# A nanobody at a basic patch of the Fe2+/Zn2+ uptake regulation protein

A lysine on a loop of the Fe2+/Zn2+ uptake regulation protein marked the site for this nanobody, with arginines on the nearby helices adding more positive charge. All structures and effects here were computed, so a prediction, not an assay, settled each comparison.

Target sequence: MMEEIKTLFEKHGIKFTTARASIFEVLTAAHHPMSYEQIKEKMDVCMDKATFYRNIAMFEEAGMVHKFESDDRKWYFELSRNTHAHFICEHCHKIQCMEVDLGKVEGEVKSIVLKGICKGCQS

Starting nanobody: QLQLVESGGGLVQAGGSLRLSCTASGSTYEMGWFRQGPGKEREFVAVINVIGGRTYYVDSVKGRFTISRDNAKNTLYLQMNSLKSEDTAVYYCAADDEYSEDDDWYWGKGTRVTVSS

Structure prediction before any mutation:
């Protein structure tokens, strides 16, 4: 487990630290995008906000993590992967990952964001 | 024990430019700039990896600030252009070495930057 993370970081030219590994483990275990506060609650190590955003910026530049801003003006983070969308409810501000069929898209798609009213808020 | 000394802070008008310097007393691995504005939490500004030269910035400074390093002089720079009042802060140089862990970075004492409107 730690050896696998260490190998992945070496592949991306990233120095291994316990804090970096903890962020990556939390995001790996999640099945939805997470805010800073949500990640901090699940981490086994203490990390101040400046250190967190430094490490996130590094992961983002390496293409391992991407972020987006939701309607609540909070940044959310997840591991980079192909071809998925984030549905952001404009009423409750919950974020749902979903697959969408966009057909053929030229270029590299880094994120797909859908905005609207979620099923729960339509009732 | 690694020591970091910042210089180059000062008063500058909005839209102006300023260059910060930070000299390290020994070997470093990653180096960066952080800042703390009045009544605010410290925030990450920019980091540079020594060997690869890869740079990372907080979104609010992208396109305006440039981090760079002179390895021969063991000196880190931050070129700040198009300064805004929100950039007013004490700017801290920070660095790790090869053996540092997450919160074991070394910190300078800071240099004050004031952007007047």
């Amino acid at each position: 487990m730690m050896e696998e993370i260490k190998t992945l970081f070496e592949k991306h030219g990233i120095k291994f630290t316990t804090a970096r590994a903890s962020i990556f483990e939390v995001l790996t275990a999640a099945h939805h995008p997470m805010s800073y506060e949500q990640i901090k609650e699940k981490m086994d190590v203490c990390m101040d906000k400046a250190t967190f955003y430094r490490n996130i910026a590094m992961f983002e530049e390496a293409g391992m993590v991407h972020k987006f801003e939701s309607d609540d003006r909070k940044w959310y983070f997840e591991l980079s992967r192909n071809t998925h969308a984030h549905f952001i409810c404009e009423h409750c501000h919950k974020i749902q990952c979903m697959e969408v069929d966009l057909g053929k898209v030229e270029g590299e798609v880094k994120s797909i964001v859908l905005k609207g009213i979620c099923k729960g808020c339509q009732s | 024990q690694l020591q970091l000394v910042e210089s180059g802070g000062g008063l500058v008008q909005a839209g102006g430019s300023l260059r910060l310097s930070c000299t390290a007393s020994g070997s470093t691995y990653e180096m960066g700039w952080f800042r703390q504005g009045p009544g605010k939490e410290r925030e990450f500004v920019a980091v540079i990896n020594v060997i690869g030269g890869r740079t990372y910035y907080v979104d609010s400074v992208k396109g305006r600030f440039t981090i760079s390093r002179d390895n021969a002089k063991n000196t880190l720079y931050l070129q700040m252009n198009s300064l805004k009042s929100e950039d007013t802060a004490v700017y801290y140089c920070a660095a790790d070495d090869e053996y540092s862990e997450d919160d074991d970075w070394y910190w300078g004492k800071g240099t004050r930057v004031t952007v007047s409107s």

Numbering ran sequentially along each chain, not by an antibody scheme. The lysine, target K15, met binder Y29, D96, D97 and S100. Binder E30 paired with target R20, while binder F34, F44, V47 and Y56 lay along the helical stretch from target A50 to E61. Both chains had an R54. Each mutant was made from the best design so far, the incumbent, and compared with it.

## The helical face and the lysine loop

The first mutant combined E30T, R54A and Y56S. Binder E30 had formed a salt bridge with target R20, and binder R54 had hydrogen-bonded to the backbone of target H12 and leaned on E61. Binder Y56 had covered target A57, M58 and E61. The mutant's predicted engagement with the target faded sharply. It could not be placed reliably, plausibly because a charge pair and an aromatic surface vanished together, though no single edit could be blamed.

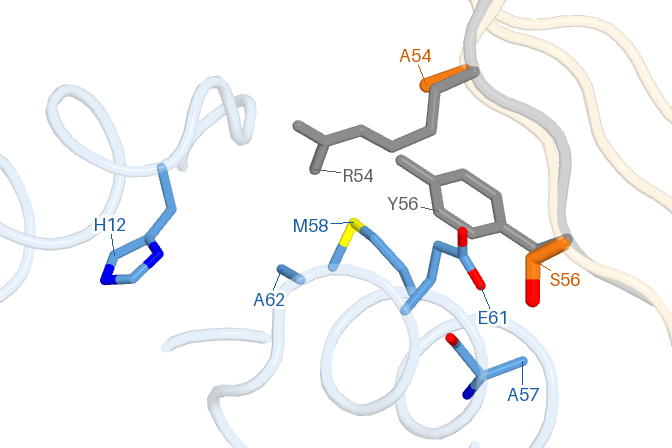
Y56S and R54A, laid onto the earlier pose near target H12, A57, M58 and E61, with old side chains gray, new ones orange and target residues blue. Throughout, dashed lines are the polar contacts of just the one model drawn; some don't hold up in repeat predictions, and the text doesn't count them.

D96E lengthened the binder acid that paired with target K15. According to the prediction, this mutant bound worse than the incumbent. Its position on the target was uncertain. Since the charge was unchanged, the shorter reach of aspartate probably mattered.

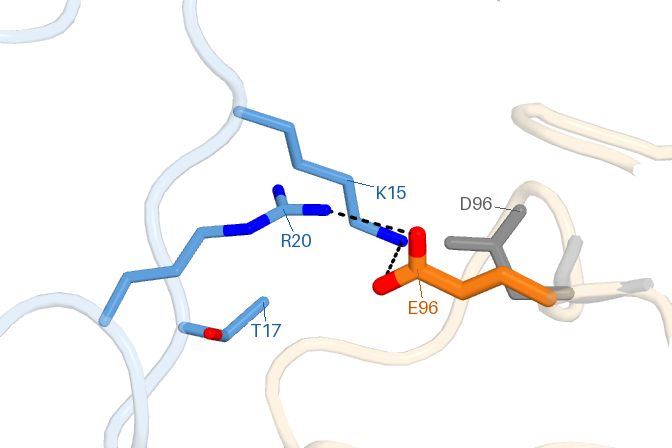
D96E beside target K15, T17 and R20.

Next came Y56H, D97E and W105S. Y56 had rested on the target helix, the backbone of D97 had hydrogen-bonded to target K15, and W105 had lain against target R54. With these edits, the binder was expected to bind far less avidly. No dependable pose emerged. A smaller, more polar ring at binder position 56 may have covered the helix poorly, but the other edits could also have contributed.

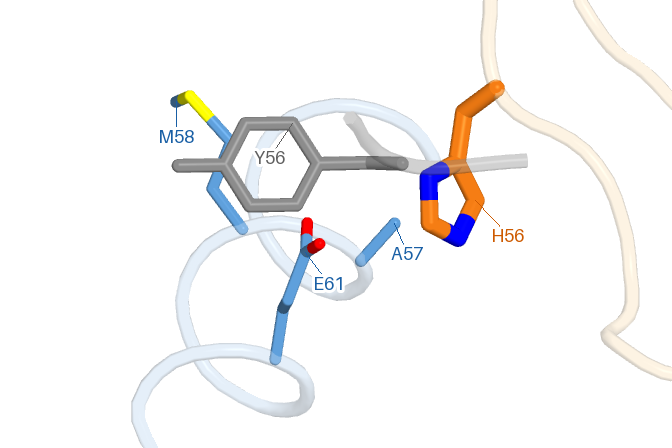
Y56H against target A57, M58 and E61.

Y29N, D96N and D97E all altered partners of target K15, which had held it through packing, a salt bridge and a backbone hydrogen bond, respectively. In terms of predicted binding, the edits made the binder inferior to the incumbent. Its contacts could not be assigned. Neutralizing binder D96 was one plausible cost, since an amide cannot form a salt bridge.

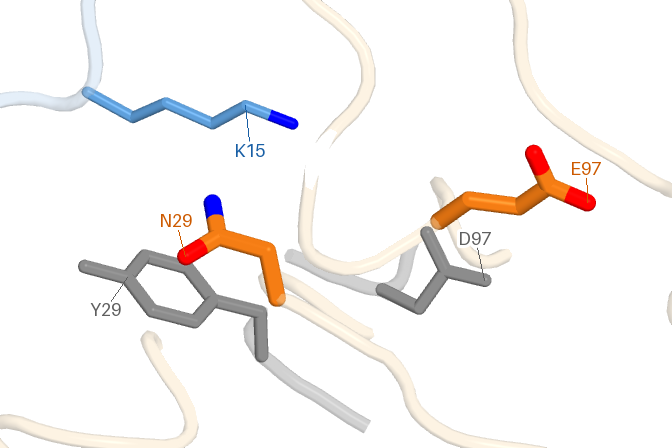
Y29N and D97E around target K15.

## The nanobody's long loop and its neighbours

D103S replaced an acid in the binder's long third loop that had only grazed target T51. The modelled complex seemed more loosely bound, and its geometry was unclear. So faint a contact did not explain the loss, although less negative charge might have weakened attraction to this basic site.

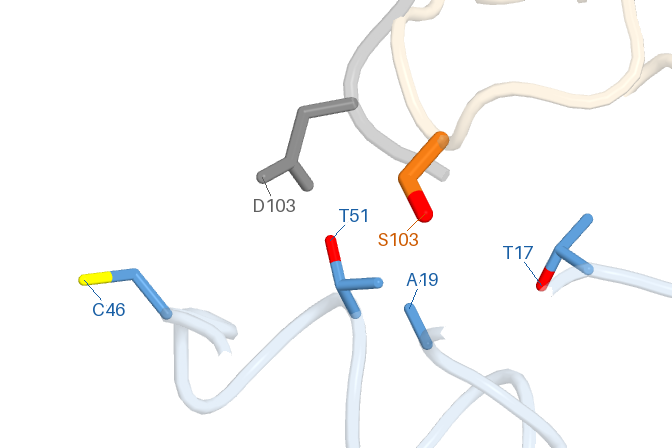
D103S near target T17, A19 and T51.

E98Q neutralized a binder residue at the fringe of target K15. The mutant's predicted engagement remained about steady, and the incumbent stayed. Glutamine brushed the lysine just as lightly, suggesting that this particular charge was dispensable.

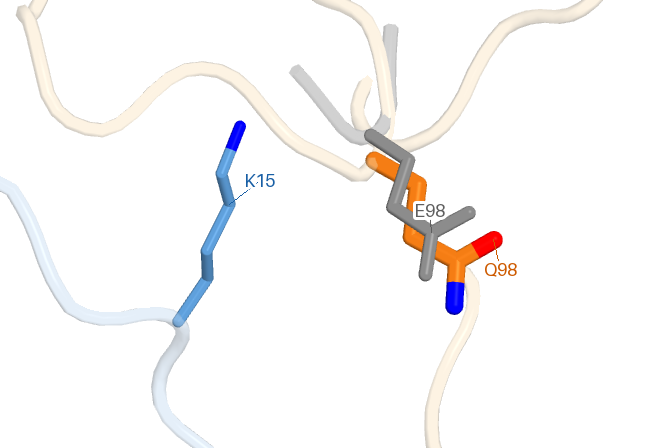
E98Q near target K15.

W105Q exchanged the tryptophan lying against target R54 for a slimmer, polar side chain. According to the prediction, this mutant bound better, and it became the incumbent. Q105 hydrogen-bonded to target R54. Elsewhere, binder V47 reached target M58, and binder N49 hydrogen-bonded to the backbone of target G13. Removing the bulky ring may have let the whole face settle differently.

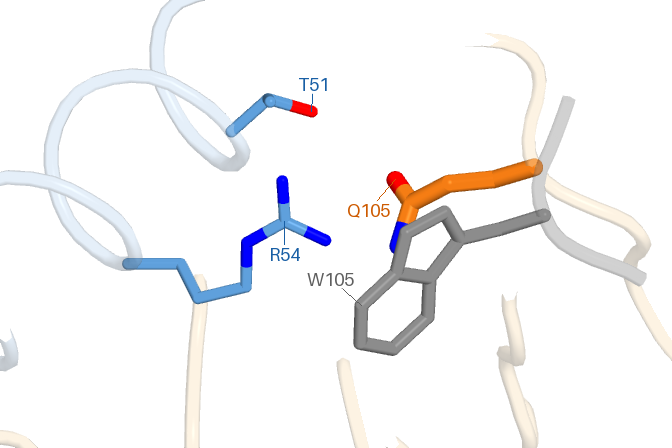
W105Q beside target T51 and R54.

Y29D, S100W and D103M followed together. Y29 had packed against target K15, and the backbone of S100 had hydrogen-bonded to it. In the new incumbent, D103 had hydrogen-bonded to target T17 and nestled against T17 and A19. With these edits, the binder was predicted to bind less avidly. D29 added a salt bridge to the lysine, but W100 found no lasting contact, M103 moved to target R54, and Q105 lost its bond to that arginine. Larger hydrophobic residues had probably rearranged the loop.

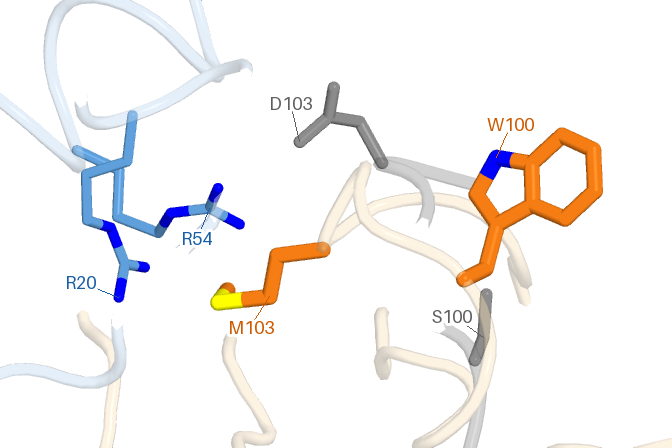
D103M and S100W near target R20 and R54, with the old binder laid onto the new pose.

Y29D was then tried alone, replacing the ring against target K15 with a short acid. In terms of computed binding, it made the binder superior to the incumbent, and it was carried forward with W105Q. D29 kept the packing and added a salt bridge, a likely source of the gain. The previous loss therefore pointed to S100W, D103M or both, showing how a combination can hide a useful edit.

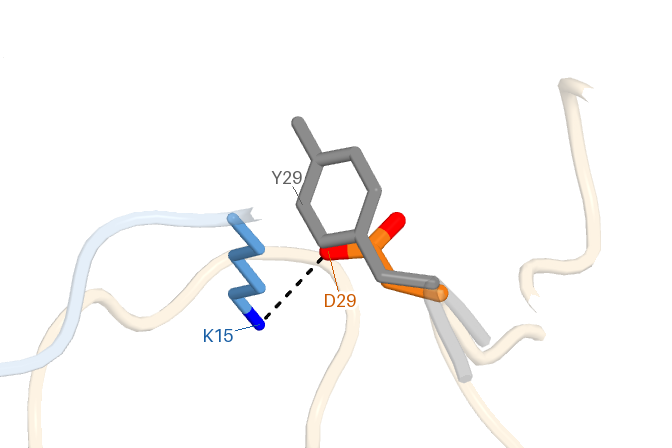
Y29D beside target K15.

T28S, E101V and D104Y changed more peripheral binder residues. T28 and D104 had lacked stable contacts, while E101 had skimmed target K6, F16, T17 and T18. The predicted complex seemed far more loosely bound. Y104 settled against target R54, and V101 still brushed target T17 and T18. However, binder D103 lost its hydrogen bond to target T17 and its packing with A19, and binder Q105 lost its bond to target R54. The edits apparently disturbed their neighbours, besides removing negative charge.

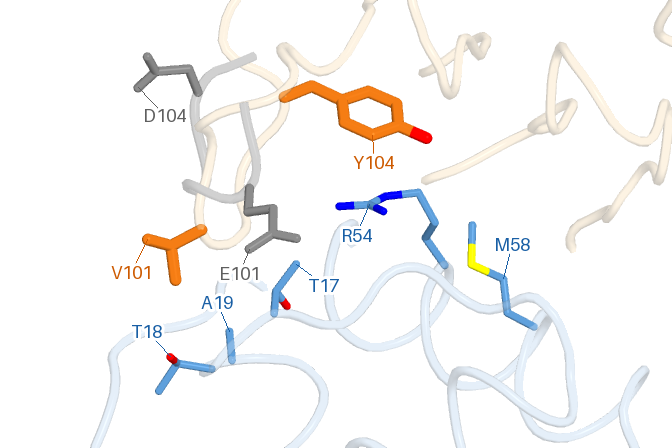
E101V and D104Y near target T17, T18, A19 and R54, with the old binder laid onto the new pose.

S100T added a methyl group to a residue whose backbone had bonded to target K15. Engagement in the model remained roughly steady, and the edit was not kept. The bond survived, as suited a main-chain interaction, and binder D103 picked up a contact with target T51 without evident benefit.

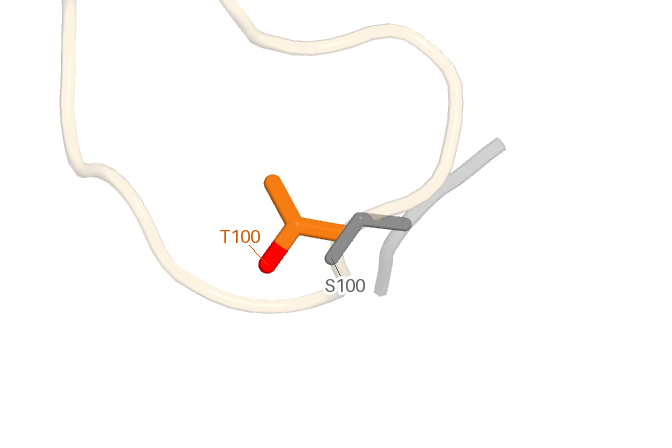
S100T, with no target residue close enough to be drawn.

E98L put a hydrophobic side chain where glutamate had lightly touched target K15. According to the prediction, this mutant bound far worse than the incumbent. Leucine made the same marginal contact, so the contacts offered no explanation. Given the earlier tolerance of glutamine, the position may have needed polarity more than charge.

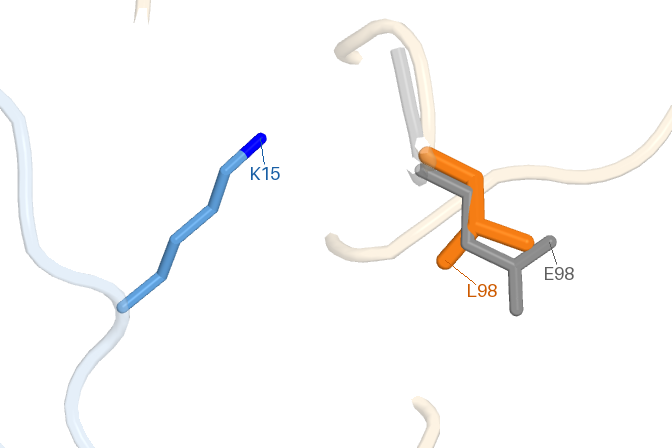
E98L near target K15.

S100A removed the hydroxyl from the serine whose backbone had bonded to target K15. With this edit, the binder was expected to bind much as before, and serine was retained. A100 had no persistent target contact, which suggested that neither the hydroxyl nor that bond contributed much.

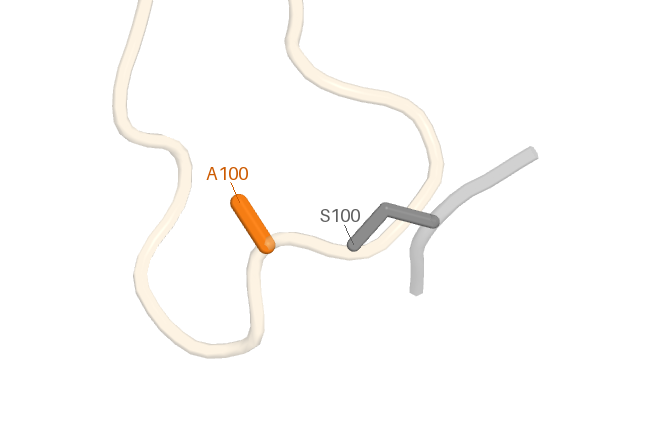
S100A, with the old binder laid onto the new pose and no target residue near enough to draw.

## Around the target's arginines

Q105Y put an aromatic ring in place of the glutamine hydrogen-bonded to target R54. For predicted binding, this left the binder inferior to the incumbent. Yet Y105 both bonded to and packed against that arginine. Binder E30 also paired with it, binder R54 bonded to the backbone of target E61, and binder E101 met target F16. These added contacts did not explain the loss, although tyrosine, like the original tryptophan, may have been too bulky here.

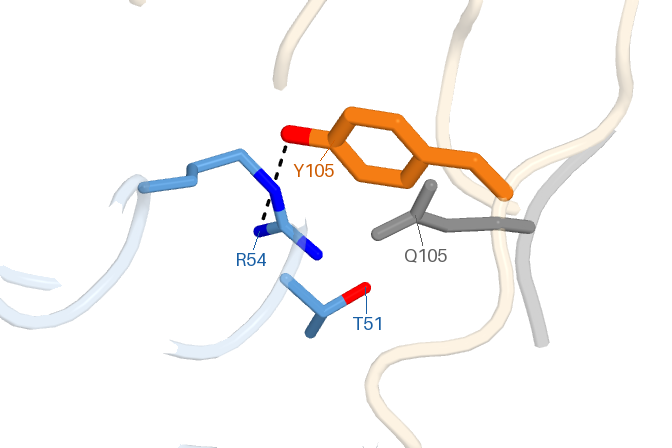
Q105Y beside target T51 and R54.

D29W, E30Y and Y56V replaced the acids paired with target K15 and R20, along with the ring over target A57, M58 and E61. The computed complex seemed far more loosely bound. No trustworthy arrangement was found. As with the first mutant, losing charge pairing and helix coverage together was a likely cause.

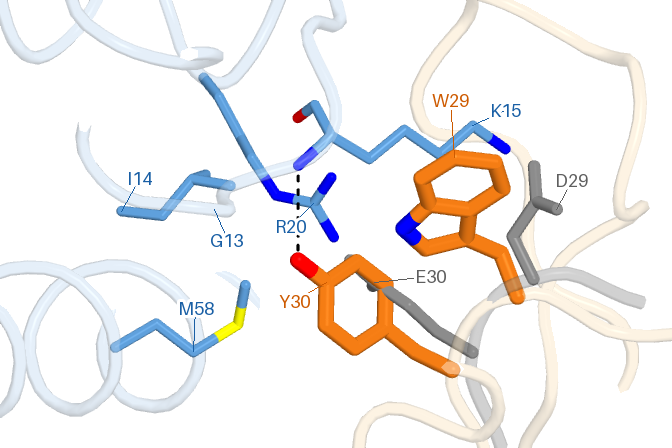
E30Y and D29W near target K15, R20 and M58.

G52T, D102S and Q105L came next. Binder G52 had made no consistent contact, D102 had grazed target T17, and Q105 had hydrogen-bonded to target R54. The mutant's predicted engagement intensified, and all three edits entered the incumbent. T52 and S102 gained no contacts, and L105 merely brushed the arginine. Elsewhere, binder E30 gained a salt bridge with target R54 and packing against M58, while binder E101 met target F16. The benefit may have been indirect, but similar contacts had accompanied Q105Y, so they were not a full explanation. No edit could be credited alone.

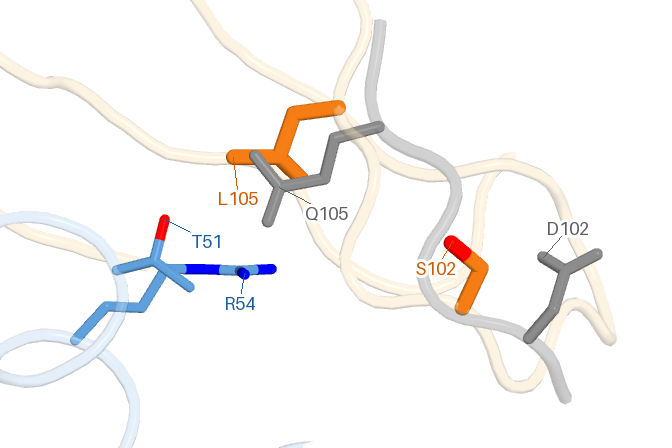
Q105L and D102S, shown with target T51 and R54.

E30L removed the acid that now bridged target R20 and R54 and lay against M58. According to the prediction, this mutant bound far worse than the incumbent. It had no reliable pose. Leucine might have suited the methionine, but it presumably left both arginines without their shared countercharge.

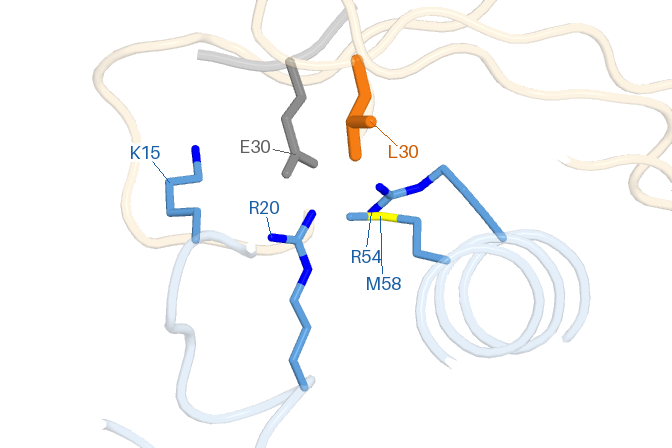
E30L among target K15, R20, R54 and M58.

## The whole interface

The best design carried Y29D, G52T, D102S and W105L relative to the start. It was predicted to bind far better than the starting nanobody, with moderate confidence in the modelled interface.

Final nanobody: QLQLVESGGGLVQAGGSLRLSCTASGSTDEMGWFRQGPGKEREFVAVINVITGRTYYVDSVKGRFTISRDNAKNTLYLQMNSLKSEDTAVYYCAADDEYSESDDLYWGKGTRVTVSS

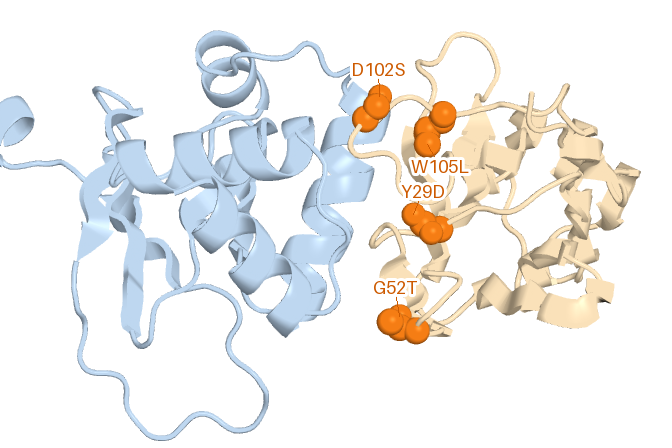
The final complex, with the target pale blue, the binder pale orange and side chains that differ from the start as orange spheres.

The predictions favored well-placed acids facing the target's basic residues. Single edits supported binder E30 between target R20 and R54, binder D29 and D96 at target K15, and binder D103, which ended up beside target T17 and A19. Binder E101 paired with target K6 and binder D59 with target K67, though neither was tested alone. Binder F34, F44, V47 and Y56 supplied aromatic and hydrophobic cover for the helix, a role inferred mainly from the modelled contacts.

At binder position 105, the favored designs had glutamine or leucine instead of an aromatic ring. Position 100 tolerated small residues, and position 98 accepted glutamine but not leucine. The predictions argued against removing the acid at 30, lengthening the one at 96, or trading the long loop's acids for hydrophobic side chains.